# A minibinder for an ArsR family regulator

The target is an ArsR family transcriptional regulator from Lachnotalea sp. AF33-28.

Target sequence: MECLINPIKCRIILQVQELEEATAKQLAVKLPDIPQATLYRYLNRLLKDGALEIVRENQVRGVAEKVYVIAESVILDAGEVLTERSGKLYMQMFMQYMMGFLKEFQEYTDRGDIDILHDGTGFSVVPVYATLKELEDAMTEIGGILKKLHSNPPSSERSLHSIGTIITPPKTCADPRGKEV

Starting binder: SKEIKRLKKKLILLMFFVLKFMDIIENTDDEEEAEMAEEMAEEYQDQMMELLEELKEAIREERREREQ

Predicted starting complex, target first:
């Protein structure tokens, strides 16, 4: 499906997905910042683009009220694109994640008066052998700790830090007989 | 489950939107369009990260229920 993507189209498509079946009235309630005339214009464009379909028309006070859904072809087409490009997308997401940290460290080291021992910064890597359940349990505990820190209000005694957690994908080239340990 | 299927469809849409905005960034001569596309790609990448955690949680909960 060829779709001219813009922010308003994306917001409408996502809202229809959230409601599963949506009328223009329901969309206007959920997207109040979109003027009503604009909303109807975009709904007509999305029908022509094949992104939405009308599954029925209800009669409300003698006026036909259209019920919109996401066209099944959109989900199928998006799935085919993602099957081919999911690795590229995941790598781009990881690169943006890492570049955010790189920027913070570059800004820090450019100051010229840093104190690594007392500024609370650091990084390390620990190789581990773990089952998926063991990893999930560990990340749940770490998530709880980070959630507590995240709820701290700003104060003159607190500095803002970014804490990231990285678990690499499983390594693929190991001796099947367990020579890894 | 119906909830996991709904979350997967939303994830597919978000990933698709990010890829489309990245395509705009690569192909546009319009600086305003490129800036808009960069902002939208970043916004939907953030939503994807939140949704991935929600989806992992839903899958883990479904597995626990099967084991009871």
């Amino acid at each position: 499906m060829e779709c001219l993507i813009n922010p308003i189209k994306c917001r409408i498509i996502l809202q229809v997905q959230e409601l599963e079946e949506a009328t223009a009235k329901q969309l206007a309630v959920k997207l109040p910042d979109i003027p009503q005339a604009t909303l109807y214009r975009y709904l007509n464009r999305l029908l022509k683009d094949g992104a939405l379909e009308i599954v029925r028309e209800n009669q409300v006070r003698g006026v036909a009220e259209k019920v919109y859904v996401i066209a099944e072809s959109v989900i199928l087409d998006a799935g085919e694109v993602l099957t081919e490009r999911s690795g590229k997308l995941y790598m781009q997401m990881f690169m943006q994640y890492m570049m955010g940290f790189l920027k913070e460290f570059q800004e820090y080291t450019d100051r010229g008066d840093i104190d690594i021992l007392h500024d609370g910064t650091g990084f390390s890597v620990v190789p581990v052998y773990a089952t998926l359940k063991e990893l999930e349990d560990a990340m749940t505990e770490i998530g709880g700790i980070l959630k507590k820190l995240h709820s701290n209000p700003p104060s003159s005694e607190r500095s803002l830090h970014s804490i990231g957690t990285i678990i690499t994908p499983p390594k693929t080239c190991a001796d099947p007989r367990g020579k890894e340990v | 489950s119906k909830e996991i299927k709904r979350l997967k469809k939303k994830l597919i849409l978000l990933m698709f939107f990010v890829l489309k905005f990245m395509d705009i960034i690569e192909n546009t001569d319009d600086e305003e369009e490129a800036e808009m596309a960069e902002e939208m790609a970043e916004e939907y990448q953030d939503q994807m990260m939140e949704l991935l955690e929600e989806l992992k949680e839903a899958i883990r909960e479904e597995r626990r229920e099967r084991e009871q």

All structures and outcomes here are computed predictions, and none has been confirmed by experiment.

## The face of the binder's first helix

Q: The starting binder is our first template. Its I12 lies against target A78 and L82, and its F21 against target I5 and C10. What do I12Y and F21I do?

A: Predicted affinity decreases, and no reliable placement emerges. Tyrosine may crowd its small nonpolar site, or isoleucine may cover less surface than the ring did.

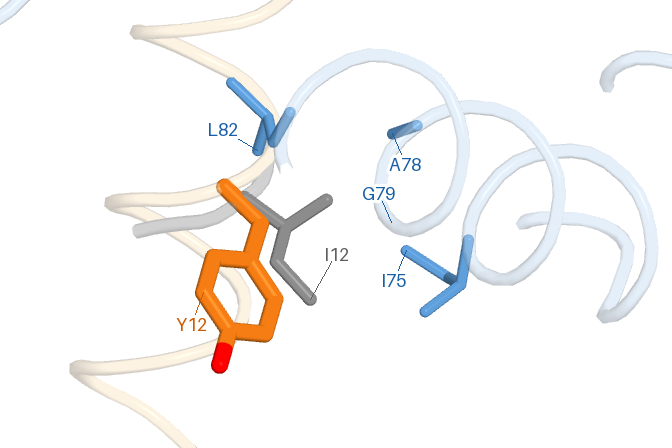
I12Y near target A78 and L82, with the old side chain gray, the new one orange and target residues blue. In every panel, a dashed line is a polar contact in that particular model; the description keeps to bonds found in a majority of the models.

Q: Binder F16 touches target A78, while L19 meets target R85 and L89. What follows from F16D and L19R?

A: Predicted binding is greatly reduced, and the arrangement is uncertain. Both substitutions put charge into largely nonpolar packing, and arginine may also repel target R85.

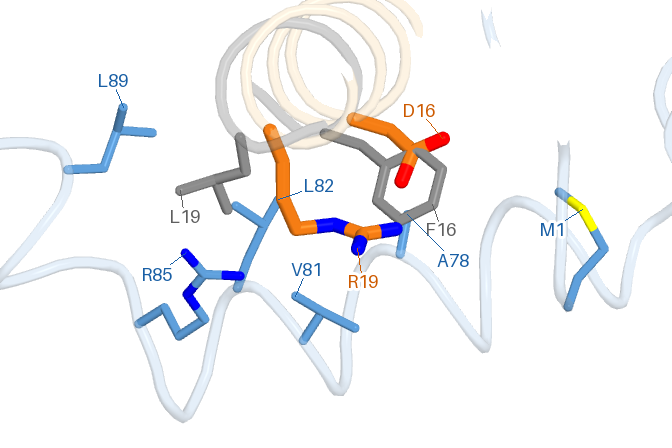
L19R and F16D, laid onto the template's pose, near target A78, R85 and L89.

Q: Suppose those positions take F16Y and L19I instead, alongside K20F, at a contact with target I5, and L52F, where the second helix grazes target M93?

A: This is a poorer predicted binder. Y16 adds target M1 and V81, F20 keeps target I5, and F52 settles against target M93, but I19 holds only target R85. Losing target L89 may outweigh the gains.

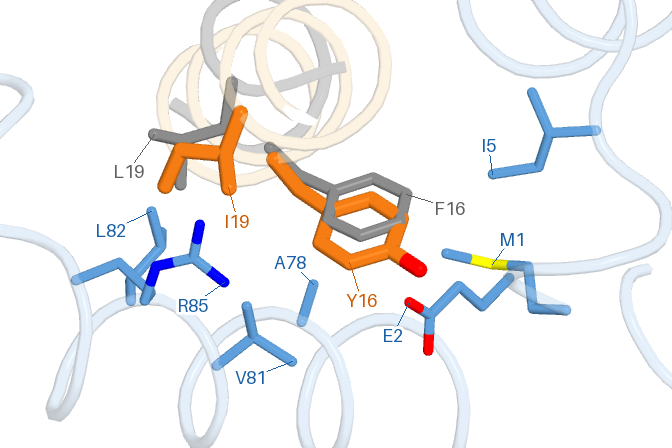
F16Y and L19I near target M1, A78, V81 and R85.

Q: Binder K10 only brushes target Q17 and E18. What if K10R accompanies L19I, at the contact with target R85 and L89?

A: Predicted affinity increases, and this becomes the template. R10 forms a salt bridge with target E18, and both packs against and hydrogen bonds to target Q17 and L14, the latter through its backbone. I19 meets target V81, R85 and L89. Arginine's broad polar head plausibly helps, though neither substitution is tested alone.

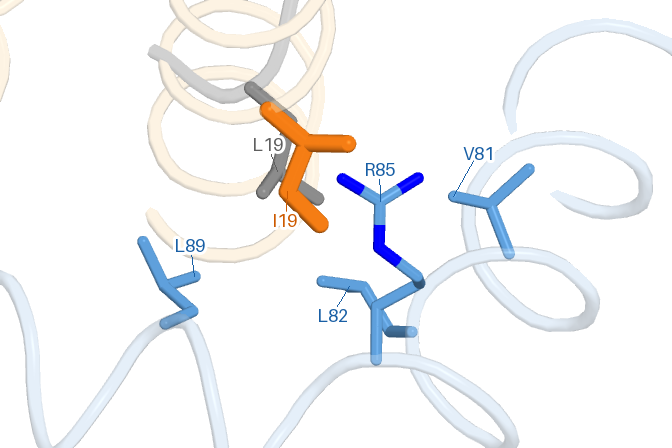
L19I among target V81, L82, R85 and L89.

Q: Binder F17 nestles among target I5, C10, I13 and L14, and I19 spans target V81, R85 and L89. On the second helix, E42 skims target Q96 and Q45 rests against it. How do F17W, I19M, E42N and Q45W fare?

A: Predicted affinity decreases sharply, leaving no dependable structure. Tryptophan may be too large for the F17 site, but any of the four could contribute.

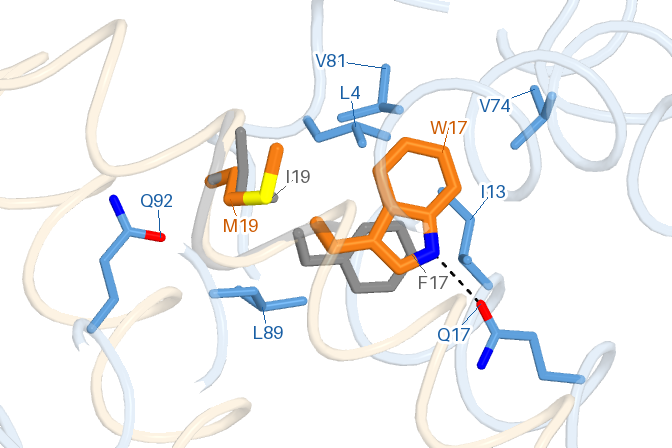
F17W and I19M with target I13, Q17, V81 and L89.

Q: Binder R10 engages target L14, Q17 and E18, L13 touches target I13, Q17 and I75, and F17 fills the patch around target C10. What about R10S, L13M and F17Y?

A: The result is a far poorer predicted binder whose position is unresolved. Serine is probably too short for arginine's bonds, and tyrosine may bury an unpaired hydroxyl.

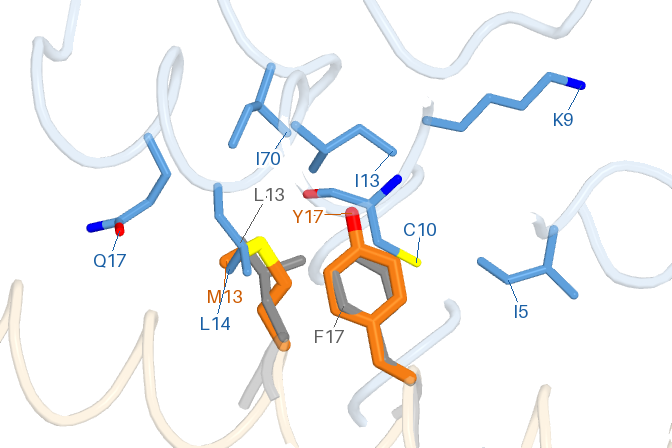
F17Y and L13M, overlaid on the template's pose, near target C10, I13 and Q17.

## The second helix and the flanking contacts

Q: Binder K9 leans on target Q17. On the second helix, Q45 meets target Q96, and M49 just reaches target M93 and Y97. What comes of K9R, Q45I and M49I?

A: Predicted binding is improved, and all three carry forward. R9 pairs with target E72 and lies against target I75. I45 covers target M93 and Q96, while I49 meets target Y97. The new salt bridge and closer nonpolar packing may both contribute.

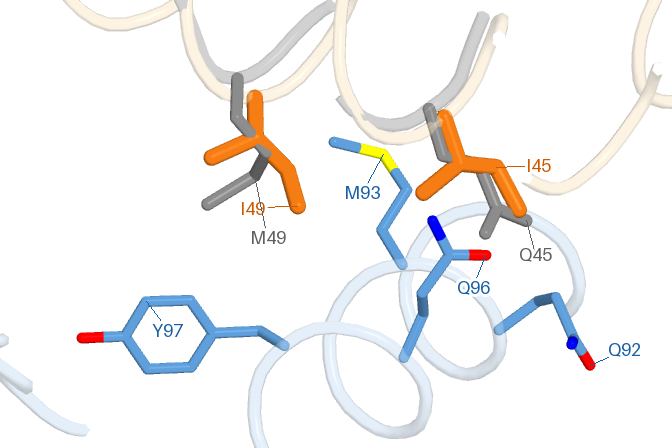
Q45I and M49I beside target M93, Q96 and Y97.

Q: The next step combines R9Y, at that contact with target E72, and L13I, beside target I13, Q17 and I75. It adds Y44E, where tyrosine covers target C10 and L14, and R63N, where arginine pairs with target E136. What happens?

A: Predicted affinity decreases steeply, and the contacts cannot be trusted. Removing two salt bridges while charging a nonpolar contact is a likely cause.

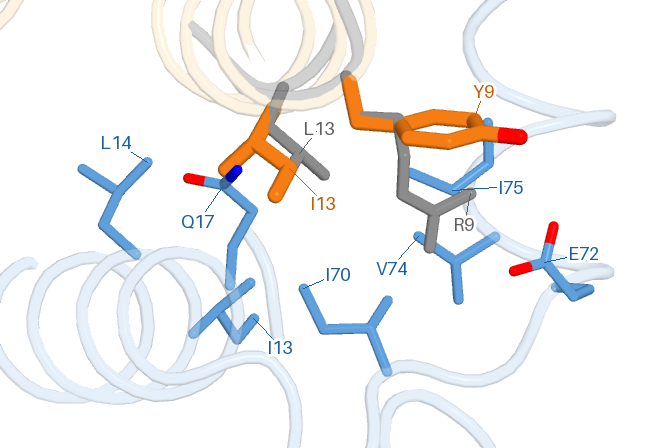
L13I and R9Y, set on the template's pose, near target I13, E72 and I75.

Q: What if R9Y, again facing target E72, joins F16D, against target A78 and V81, and R64Y, at a glancing contact with target T140?

A: Predicted binding is much reduced, with no convincing placement. Both variants containing F16D fare badly, suggesting that aspartate suits this surface poorly, although R9Y also recurs.

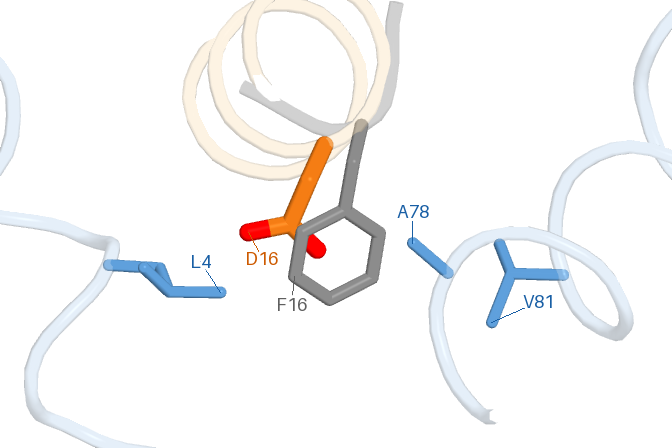
F16D, superimposed on the template's pose, near target L4, A78 and V81.

Q: Binder Y44 covers target C10 and L14, whereas R64 hardly reaches target T140. Where do Y44R and R64K lead?

A: They give a far poorer predicted binder with an uncertain pose. Since R64K preserves charge at a marginal contact, losing the aromatic ring is the likelier cause, consistent with the Y44E step.

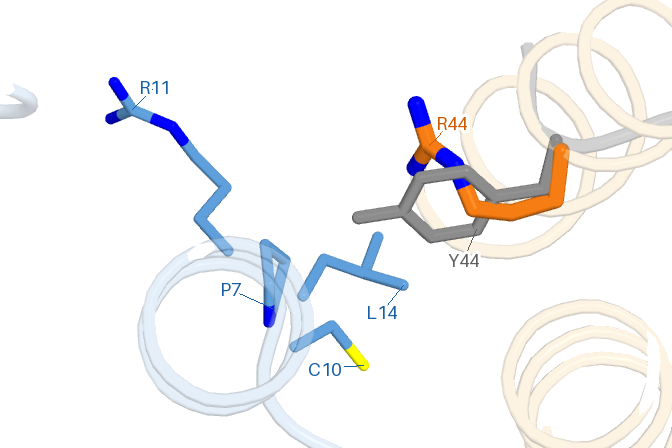
Y44R, laid onto the template's pose, near target C10, R11 and L14.

Q: Binder R10 bonds to target L14, Q17 and E18, and I19 now touches target V81, L82, R85 and L89. What is the effect of R10Q and I19V?

A: Predicted affinity decreases greatly. Q10 scarcely reaches target Q17 and E18, and V19 loses target V81 and L82. Binder R6 also loses its bonds to target Q17 and E18, and I12 leaves target L82. The shorter side chains seem to loosen much of the first helix's hold.

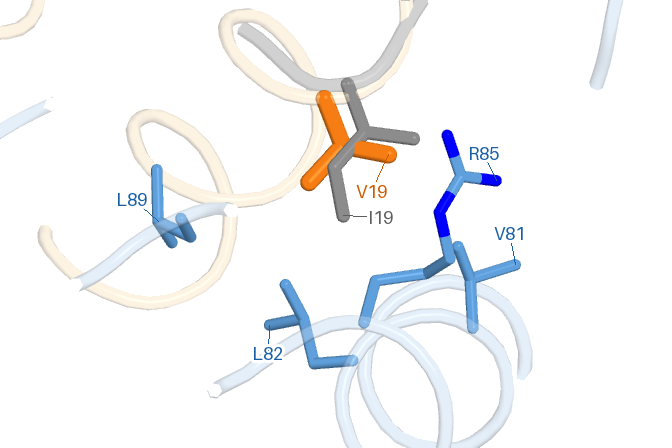
I19V with target V81, L82, R85 and L89.

Q: Binder K2, at the tip of the first helix, brushes target E20, and M40 rests on target P7. How do K2R and M40E compare?

A: Predicted binding is strongly reduced. R2 finds no lasting partner, while E40 still touches target P7. Binder M22, M48 and R60 lose target K88, L89 and E136, respectively. A carboxylate against nonpolar proline may unsettle the wider interface.

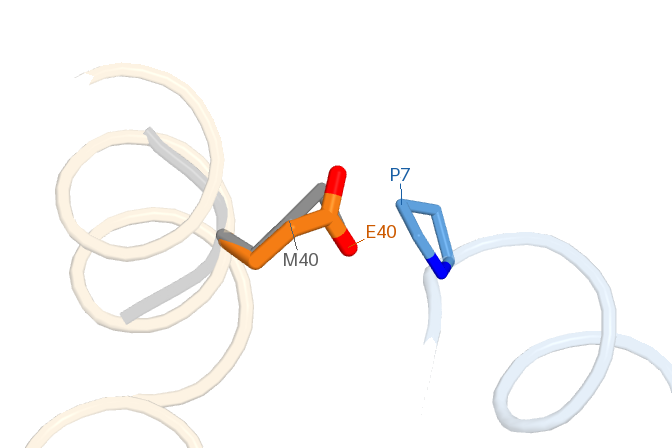
M40E beside target P7.

Q: Now K2R, near target E20, comes with E33D, M48S and I49L. Binder E33 has no regular partner, M48 touches target L89 and M93, and I49 touches target Y97. What would you expect?

A: This is a better predicted binder and the new template. R2 forms a salt bridge with target E20, and L49 reaches both target M93 and Y97. D33 stays free, and S48 only grazes target M93. The gains may offset the lost methionine packing. Because K2R is tolerated here, M40E looks more responsible for the previous result.

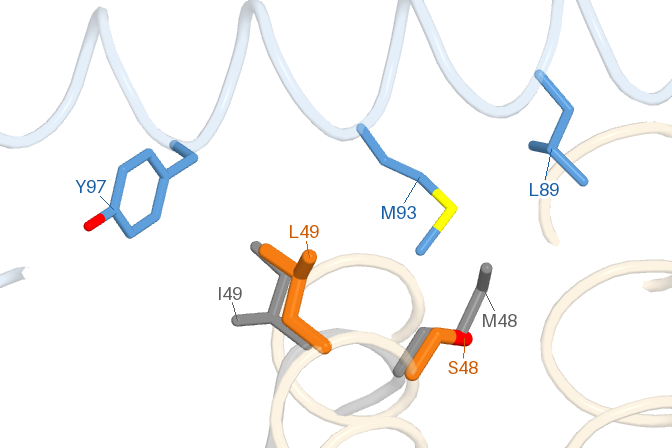
I49L and M48S near target L89, M93 and Y97.

## The rim and the core beside it

Q: Binder K5 has no consistent contact, and A41 lightly touches target Q96. What do K5R and A41S bring?

A: Predicted binding is essentially unchanged, so the template stays. R5 pairs with target E72, S41 still only skims target Q96, and I45 gains target Q92. Binder R9 already pairs with that glutamate, so another arginine may add little.

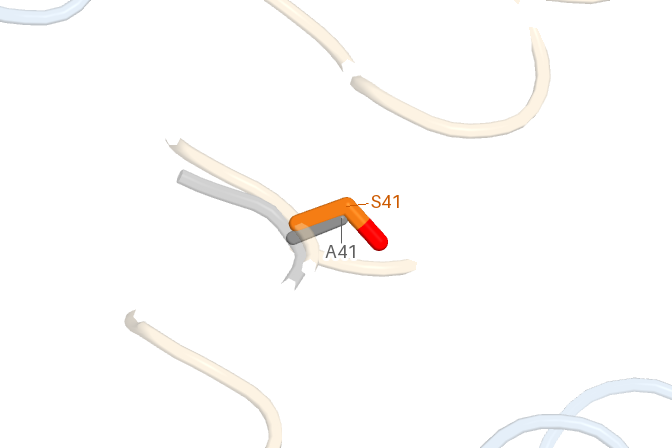
A41S, with no target residue close enough to draw.

Q: Binder F16 lies on target A78 and V81, M40 on target P7, and D46 hydrogen bonds to target Q96. What about F16Y, M40E and D46Q?

A: Predicted affinity decreases markedly, without a trustworthy complex. F16Y and M40E each appear in an earlier loss, so added polarity at either nonpolar contact may be responsible.

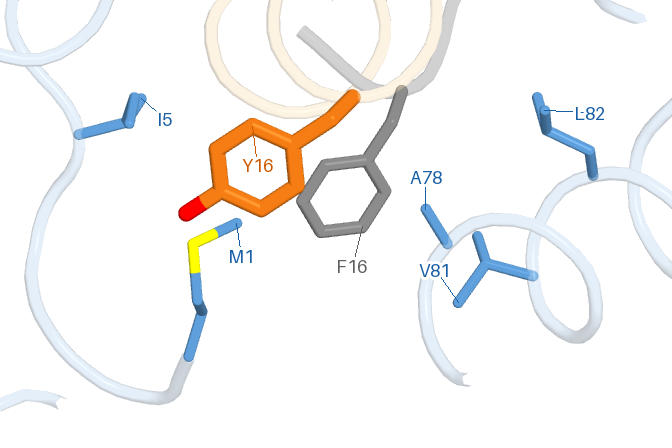
F16Y, overlaid on the template's pose, near target M1, A78 and V81.

Q: Binder R10 hydrogen bonds to target L14 and Q17, E26 pairs with target K88, and A41 borders target Q96. How do R10F, E26S and A41P perform?

A: Predicted binding is severely reduced, and the placement is unclear. Phenylalanine cannot make arginine's hydrogen bonds, serine lacks glutamate's charge, and proline probably disrupts the second helix.

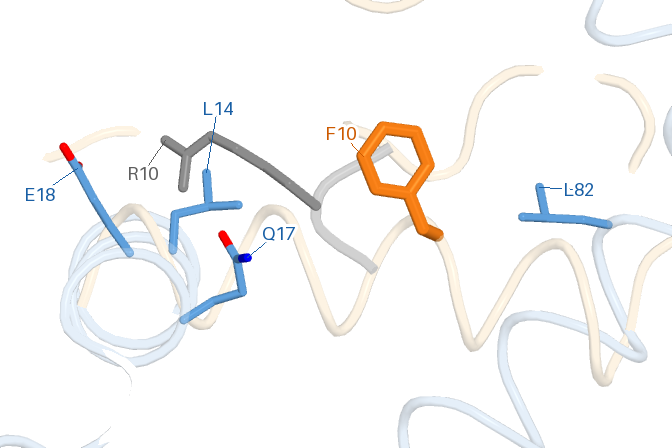
R10F, set on the template's pose, near target L14, Q17 and E18.

Q: Binder R2 and D23 form salt bridges with target E20 and R85, while L13 sits among target I13, Q17 and I75. What follows R2I, L13Q and D23E?

A: We get a much poorer predicted binder, with no reliable contacts to inspect. Losing the R2 charge and burying a polar amide at position 13 are plausible costs.

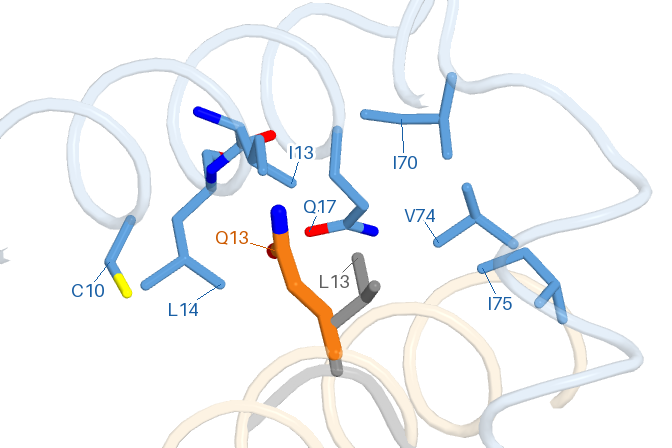
L13Q, superimposed on the template's pose, near target I13, Q17 and I75.

Q: Binder R2 pairs with target E20, F21 covers target I5, N6 and C10, M22 meets target Q92, and S48 brushes target M93. What do R2Y, F21D, M22R and S48E do?

A: Predicted affinity decreases heavily, and no clear binding mode appears. Replacing the packed F21 ring with a charge is a likely contributor, though the substitutions cannot be separated.

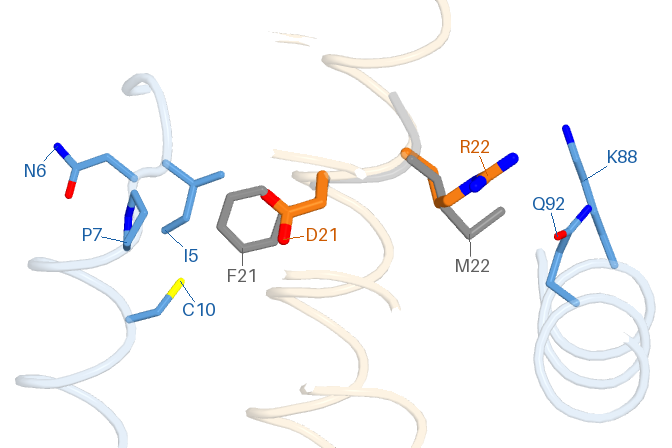
F21D and M22R, laid onto the template's pose, near target I5, C10 and Q92.

## The whole interface

The best design carries K2R, K9R, K10R, L19I, E33D, Q45I, M48S and M49L. It is a far better predicted binder than the start, with a confidently modelled interface.

Final binder: SREIKRLKRRLILLMFFVIKFMDIIENTDDEEDAEMAEEMAEEYIDQSLELLEELKEAIREERREREQ

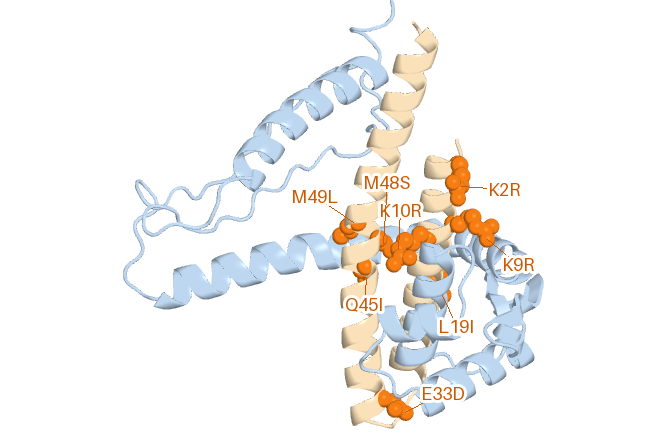
The final complex, target pale blue and binder pale orange, with side chains that differ from the start as orange spheres.

Since substitutions always come in groups, individual preferences are inferences. The predictions favor a nonpolar core: binder L13, F17, F21 and Y44 over target I5, C10, I13 and L14, and binder I12, F16 and I19 along target A78 to L89. They also favor methionine at 40 against target P7, and branched aliphatic side chains at 45 and 49 around target M93.

Around this core, they favor arginine at 10 for hydrogen bonds to target L14 and Q17, and at 2 and 9 opposite target E20 and E72. They disfavor charge at binder positions 16, 19, 21, 40 and 44, shorter side chains at 10 and 19, larger or more polar rings at 16 and 17, and proline within the second helix.